Engineer: The target is the bacterial molybdopterin synthase catalytic subunit: MRVRVQREDFDPGAEIAALTDGRTDIGAVVSFTGLVRARNEAAGVAAMTLEHYPGMTERELERIVAQAEDRWPLQGVRVIHRYGTLYPGDRIVLVVTASAHRAAAFEAADFLMDYLKTRAPFWKLEDREDGQTWVAARDSDDTAAERWRNTPPESA

The starting antibody Fv, numbered sequentially along each chain, is: VH: QVQLQQWGAGLLKPSETLSLTCAVYGVFFSDDYWYWIRQPPGKGLEWIGEINLEEYTRYNPSLKSRVTISVDTSKNQFSLKLSSVTAADTAVYYCARLRFDFSDGVYFYSDIWGQGTMVTVSS VL: DIQMTQSPSSLSASVGDRVTITCRASQSISSYLNWYQQKPGKAPKLLIYAASSLQSGVPSRFSGSGSGTDFTLTISSLQPEDFATYYCQQTYPPLFTFGQGTKLEIK

Folding the sequences together gives this model.
């Protein structure tokens, strides 16, 4: 499936192979793997916990993948996003785009990642002074997604 | 146009199981979540839980041990069961549609509600 | 849990008045806030979603504003049909919570 939201880890190399195996119409593949960083060294082991809205999250991700396919000539797309408790070094997200054209593959992957960072319907469990609370993962990066809203689709 | 109609027994004795059904007209189940809310007499609204066509459920933690929401896609209906009722479960119960909008955020809202069913649990 | 506190709990006003009802969240909820109107014996009716977006079919005298923790519902010129109880609702998953309500009565 081209969009998956799952607790389990994934294998980026296997996903690229599955998308490209036996095909001759692909000239470029771009992949991005997002990883958990150890950002807050003062807190020691900084796990993050992500949740989503089952069904709705997948449908919204399918919708934005369809937007990328409308904007760029893509021969394949794979988006995998994890949820649950993740530790530093764990894979979070995979985006793979395949196209006959290098520029299309790069730009579509960048578009999808900007969306995932700013608008994807995931919630992160955060420690706050009054206890733990769920917050939208997208709160800090709305500006990055705005560039793609107003940018015309590129010609193939 | 979308409409919700609900029914079920309105008078229960303590320890019985509340059972309500909500029928959905004018829309396909697969697009939205469908949920139950209650309102005790003279009080505010309390979310009970929700379900989608794929039977993913989420329940209010305070009720989770006693609540079951289910869907019957062949009849375009969803239902609420609340077990082991007490007088504290006396309320008007509503079914509703949970819409979402991802245009520049993740916005949830309830645009269509059932007519309400008064459920009284005798003391 | 995110607690929603409405002010005032009740309000008396006359037809034609400008009415303001407020809602405060215990933490920032960005703009994930809805307003509902409820008349006695009736189901709630959506007025405003996403803090300021007017639902289709709702009169333009209703408006919503605010972000973060402080939100306001305004009725610019009160009509007889506007006497009701008003609820805010925050929509940060996993648990959506309502304010306790504001009852708007005839003066």

Analyst: Every structure and every effect on binding here comes from computation, not experiment.

Engineer: The first round pairs VH Y33G with VH S103T. What happens?

Analyst: The pair is predicted to weaken binding sharply. VH Tyr33 packs against target Tyr53 and hydrogen-bonds to the backbone of target Pro54, while the VH Ser103 backbone bonds to target Arg119. The variant has no reliable pose. Losing the tyrosine ring is a plausible cause, though the substitutions aren't separated.

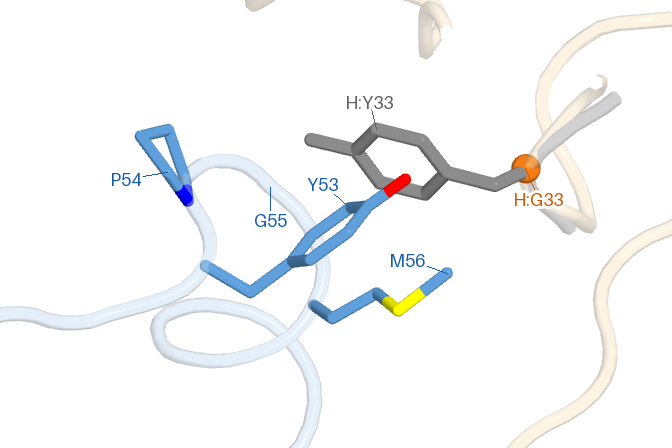
VH Y33G near target Tyr53, Pro54 and Met56, with the old side chain gray, the new one orange and target residues blue. In every panel, a dashed line is a polar contact in that particular model; the text goes by what most predictions agree on, which may be fewer bonds.

Engineer: What about VH D31N with VH N52R?

Analyst: Predicted binding falls steeply, and the model cannot place the antibody with confidence. VH Asp31 grazes target Arg59, and VH Asn52 hydrogen-bonds to the target's Pro54 backbone. Arginine may be too long to keep that bond.

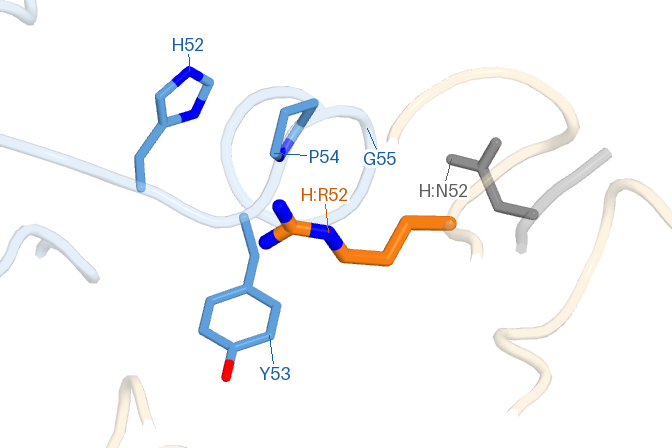
VH N52R beside target Tyr53, Pro54 and Gly55.

Engineer: And VH L98G with VL F96K?

Analyst: They are predicted to diminish binding. Both original residues only brush target Tyr53, and the new pose is uncertain. They may help shape a hydrophobic seat for that ring, which a gap or a charge would disturb.

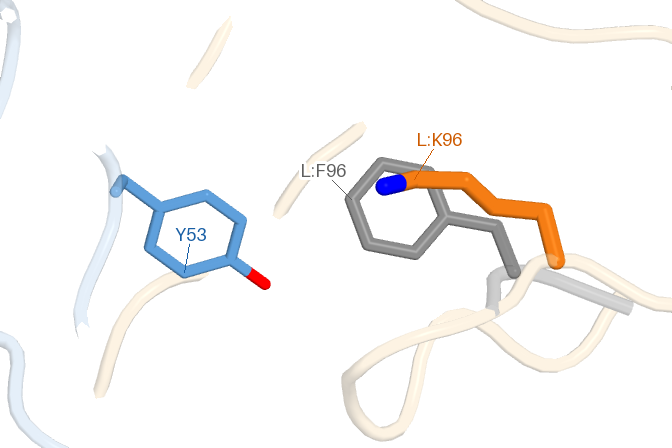
VL F96K near target Tyr53.

Engineer: How do VH Y56R and VH G105W fare?

Analyst: Binding is predicted to weaken. VH Tyr56 rests on target Pro54, and VH Gly105 lies at the edge of target Arg119 and Arg138. With no trustworthy pose, either the lost ring or the added bulk could be responsible.

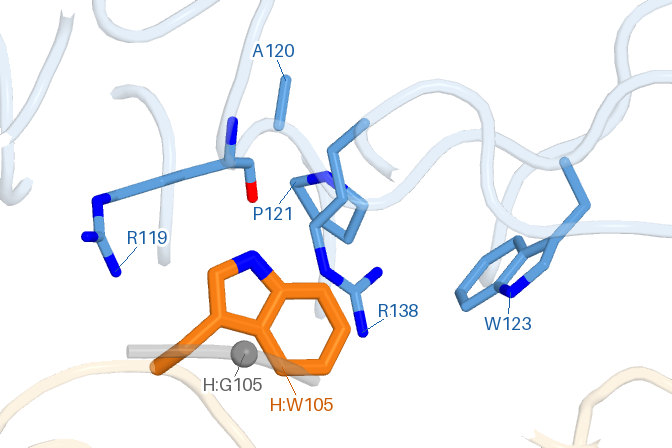
VH G105W overlaid on the earlier pose, near target Arg119, Trp123 and Arg138.

Engineer: What do D32N, F100S and D104N do together in VH?

Analyst: Predicted binding is essentially unchanged. VH position 32 has no lasting target contact either way, position 104 still skims target Arg119, and Ser100 packs on target Met56 as Phe100 does. That ring seems dispensable here, but the starting design remains the best design so far.

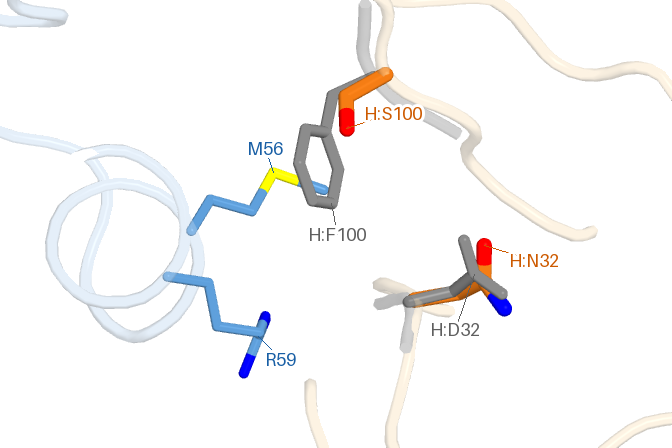
VH F100S and D32N with target Met56 and Arg59.

Engineer: And VH S103Q alone?

Analyst: It leaves predicted binding about level, so it isn't kept. The bond to target Arg119 survives, presumably because it uses the binder's backbone. Nearby, VH Val106 trades target Trp123 for Met56.

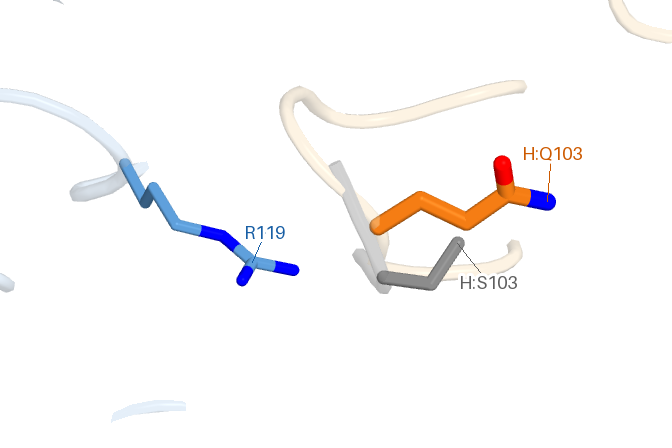
VH S103Q beside target Arg119.

Engineer: What if VH N52R comes with VH Y56M?

Analyst: That combination is predicted to diminish binding, with no dependable pose. It replaces two partners of target Pro54, one a hydrogen bond and the other ring packing. Both rounds containing VH Arg52 lose ground, although neither isolates it.

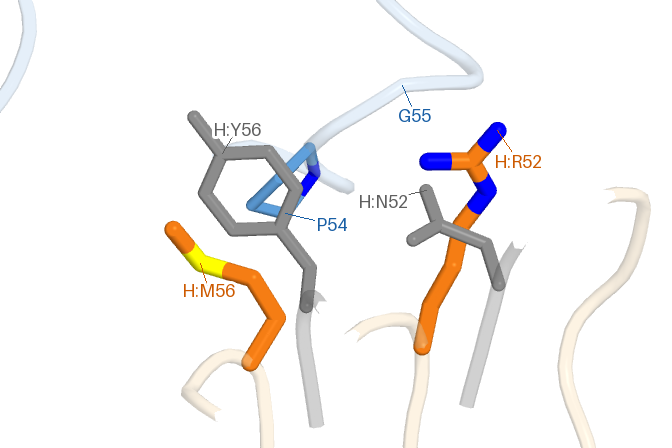
VH N52R and Y56M beside target Pro54 and Gly55.

Engineer: How about VH Y56E plus VH F108Y?

Analyst: They are predicted to weaken binding greatly, and the pose is unresolved. VH Phe108 sits among target Tyr53, Met56 and Trp123, where an added hydroxyl may be hard to bury. Glutamate is also probably a poor replacement for the ring against target Pro54.

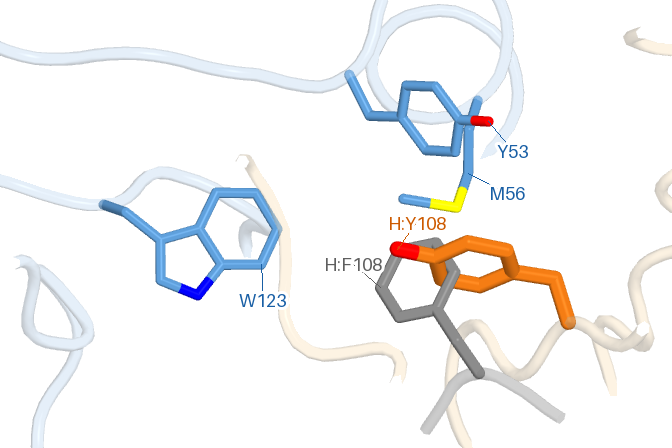
VH F108Y among target Tyr53, Met56 and Trp123.

Engineer: What comes of VH Y33N, E54A and S103F?

Analyst: A large loss of binding is predicted, again without a credible pose. VH Glu54 only grazes target Gly55, and the bond from VH Ser103 to target Arg119 uses backbone. Removing VH Tyr33 from target Tyr53 and Pro54 is my main suspect, though both rounds that do so also alter VH position 103.

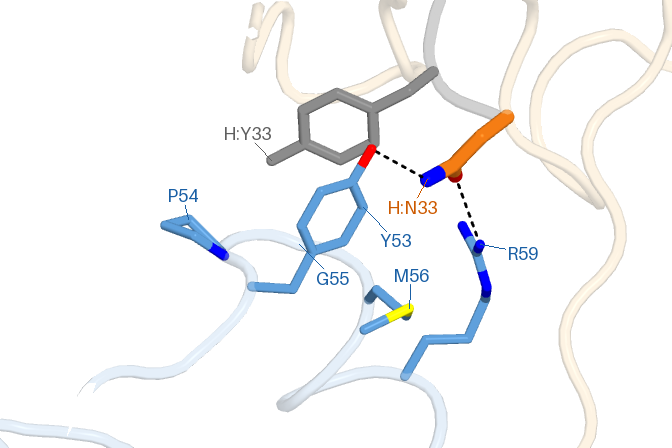
VH Y33N near target Tyr53, Pro54 and Met56.

Engineer: And VH G105R with VL P94W?

Analyst: These are predicted to boost binding greatly, giving a new best design so far. VL Pro94 packs only on target Trp134, whereas tryptophan also reaches Glu51, His52, Tyr53 and Trp123. VH Arg105 forms a salt bridge with target Asp139 and packs against it and Arg138, despite the latter's like charge. These gains seem to outweigh VH Phe102 leaving target Pro121 and VH Phe108 leaving target Met56.

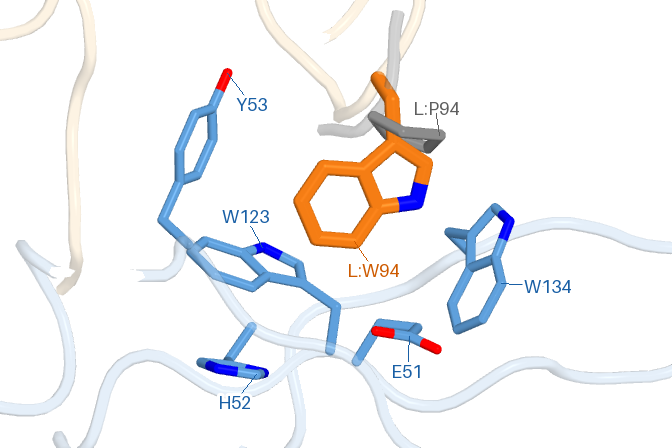
VL P94W among target Glu51, His52, Tyr53, Trp123 and Trp134.

Engineer: On that background, what do VL Y32L and Y92I do?

Analyst: They are predicted to strengthen binding, and both are carried forward. VL Leu32 loses the tyrosine's faint contacts with target Ala136 and Asp139. VL Ile92 merely brushes target Trp134, where tyrosine packs on Trp134 and Val135. VH Arg105 also stops packing on target Asp139. These losses don't explain the gain.

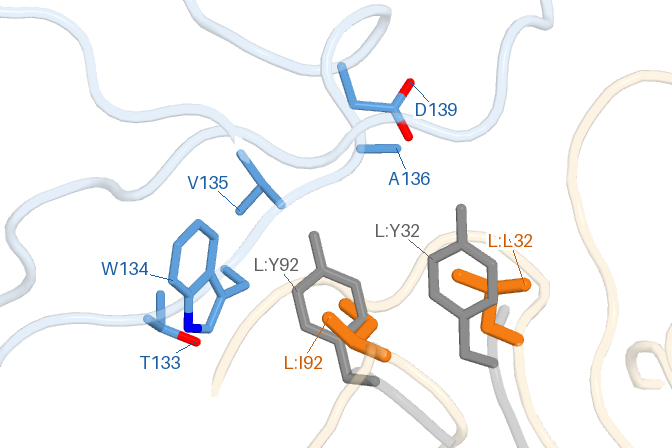
VL Y92I and Y32L near target Trp134, Val135, Ala136 and Asp139.

Engineer: What about VL W94I by itself?

Analyst: It is predicted to diminish binding sharply, so tryptophan stays. Isoleucine keeps target Glu51 and Trp134 but loses His52, Tyr53 and Trp123, and VH Phe100 also leaves target Tyr53. VH Arg58 gains a bond to the target's His52 backbone, and VH Phe102 and Phe108 recover their earlier packing, apparently without making up for the less filled aromatic patch.

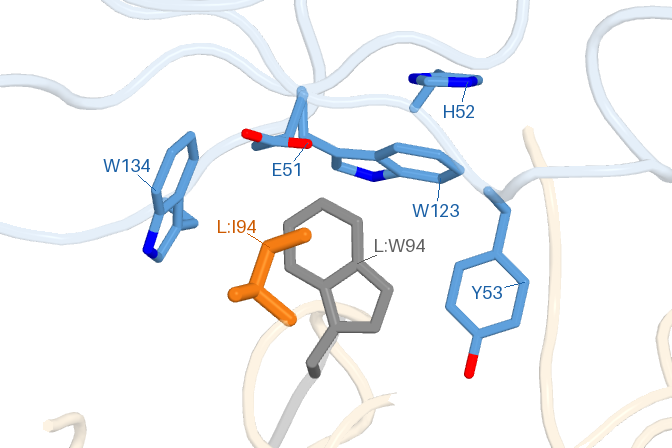
VL W94I among target Glu51, His52, Tyr53, Trp123 and Trp134.

Engineer: And VL W94I together with VL P93S and VH L53K?

Analyst: This set is predicted to boost binding and becomes the best design so far. VL Ile94 now reaches target Glu51, His52, Tyr53 and Trp123, while VL position 93 moves from target Tyr53 and Trp123 to Trp134. Removing proline may let the loop seat isoleucine better, but VH Lys53, newly grazing target Arg59, could matter too.

Elsewhere, VH Arg105 escapes target Arg138 and pairs with Asp142, VH Arg58 bonds to the target's His52 backbone, and VH Val106 packs on target Arg119. Target Tyr53 loses its hydrogen bond with VH Glu50 and its packing with VH Phe108.

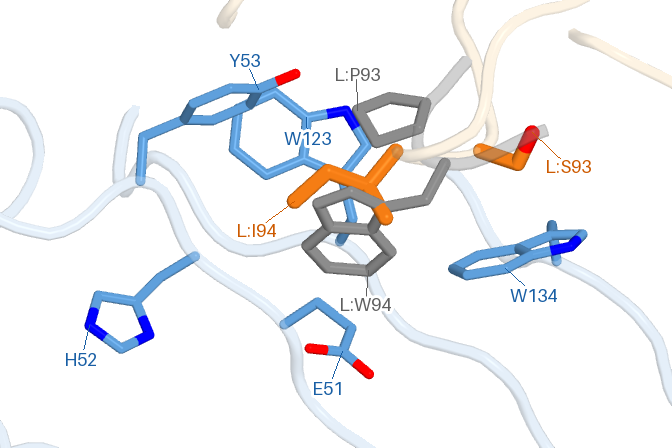
VL W94I and P93S near target His52, Tyr53, Trp123 and Trp134.

Engineer: How do VH N52Q and E54W fare?

Analyst: Binding is predicted to weaken severely, leaving no reliable pose. VH Glu54 by now forms a salt bridge with target Arg59, which tryptophan cannot make. Glutamine's extra length may also spoil the bond from VH Asn52 to the target's Pro54 backbone.

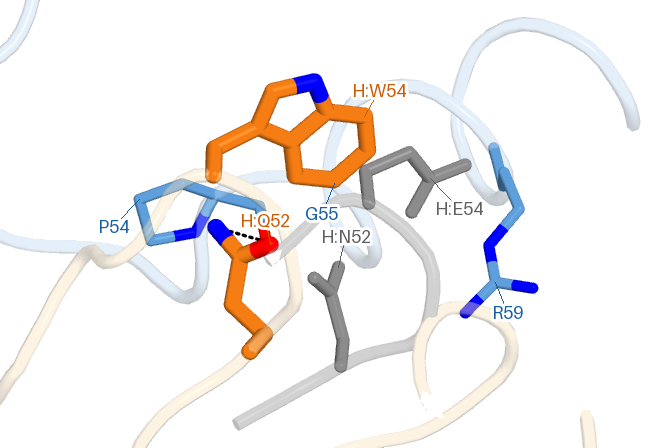
VH N52Q and E54W near target Pro54, Gly55 and Arg59.

Engineer: And VH F108M?

Analyst: It is predicted to strengthen binding and is kept. Phenylalanine here packs only on target Trp123, while methionine also reaches Tyr53. VL Ile94 gains a backbone hydrogen bond to target Tyr53 as well. A flexible nonpolar chain may fit between these rings more easily.

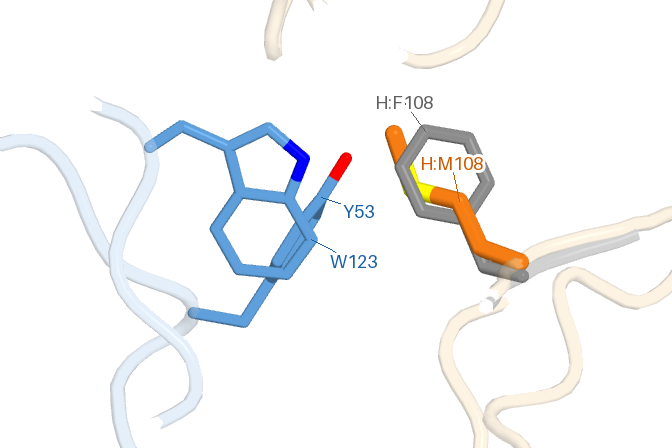
VH F108M with target Tyr53 and Trp123.

Engineer: Which design is best overall?

Analyst: This last one, with VH L53K, G105R and F108M and VL Y32L, Y92I, P93S and P94I. It has a confident pose and is predicted to bind far more strongly than the start: VH: QVQLQQWGAGLLKPSETLSLTCAVYGVFFSDDYWYWIRQPPGKGLEWIGEINKEEYTRYNPSLKSRVTISVDTSKNQFSLKLSSVTAADTAVYYCARLRFDFSDRVYMYSDIWGQGTMVTVSS VL: DIQMTQSPSSLSASVGDRVTITCRASQSISSLLNWYQQKPGKAPKLLIYAASSLQSGVPSRFSGSGSGTDFTLTISSLQPEDFATYYCQQTISILFTFGQGTKLEIK

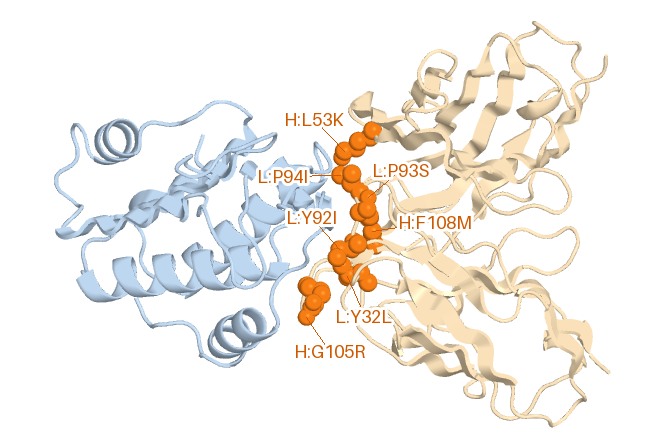
The final complex, with the target pale blue, the binder pale orange and the changed side chains as orange spheres.

Engineer: What does this target want from a binder?

Analyst: The predictions favor nonpolar packing around target Tyr53 and Trp123, from VH Met108 and from VL position 94, where either tryptophan or, given suitable accompanying changes, isoleucine serves. VL Ile92 and Ser93 cover target Trp134, and VH Phe102 and Val106 cover target Pro121. At target Pro54, they favor keeping the rings of VH Tyr33 and Tyr56 and the short amide of VH Asn52.

Complementary charges complete the modelled interface, with VH Arg105 facing target Asp139 and Asp142, and VH Asp31 and Glu54 facing target Arg59. The predictions argue against stripping those tyrosines, lengthening VH position 52 or putting polar groups into the packing around target Tyr53, though those warnings rest on combined substitutions.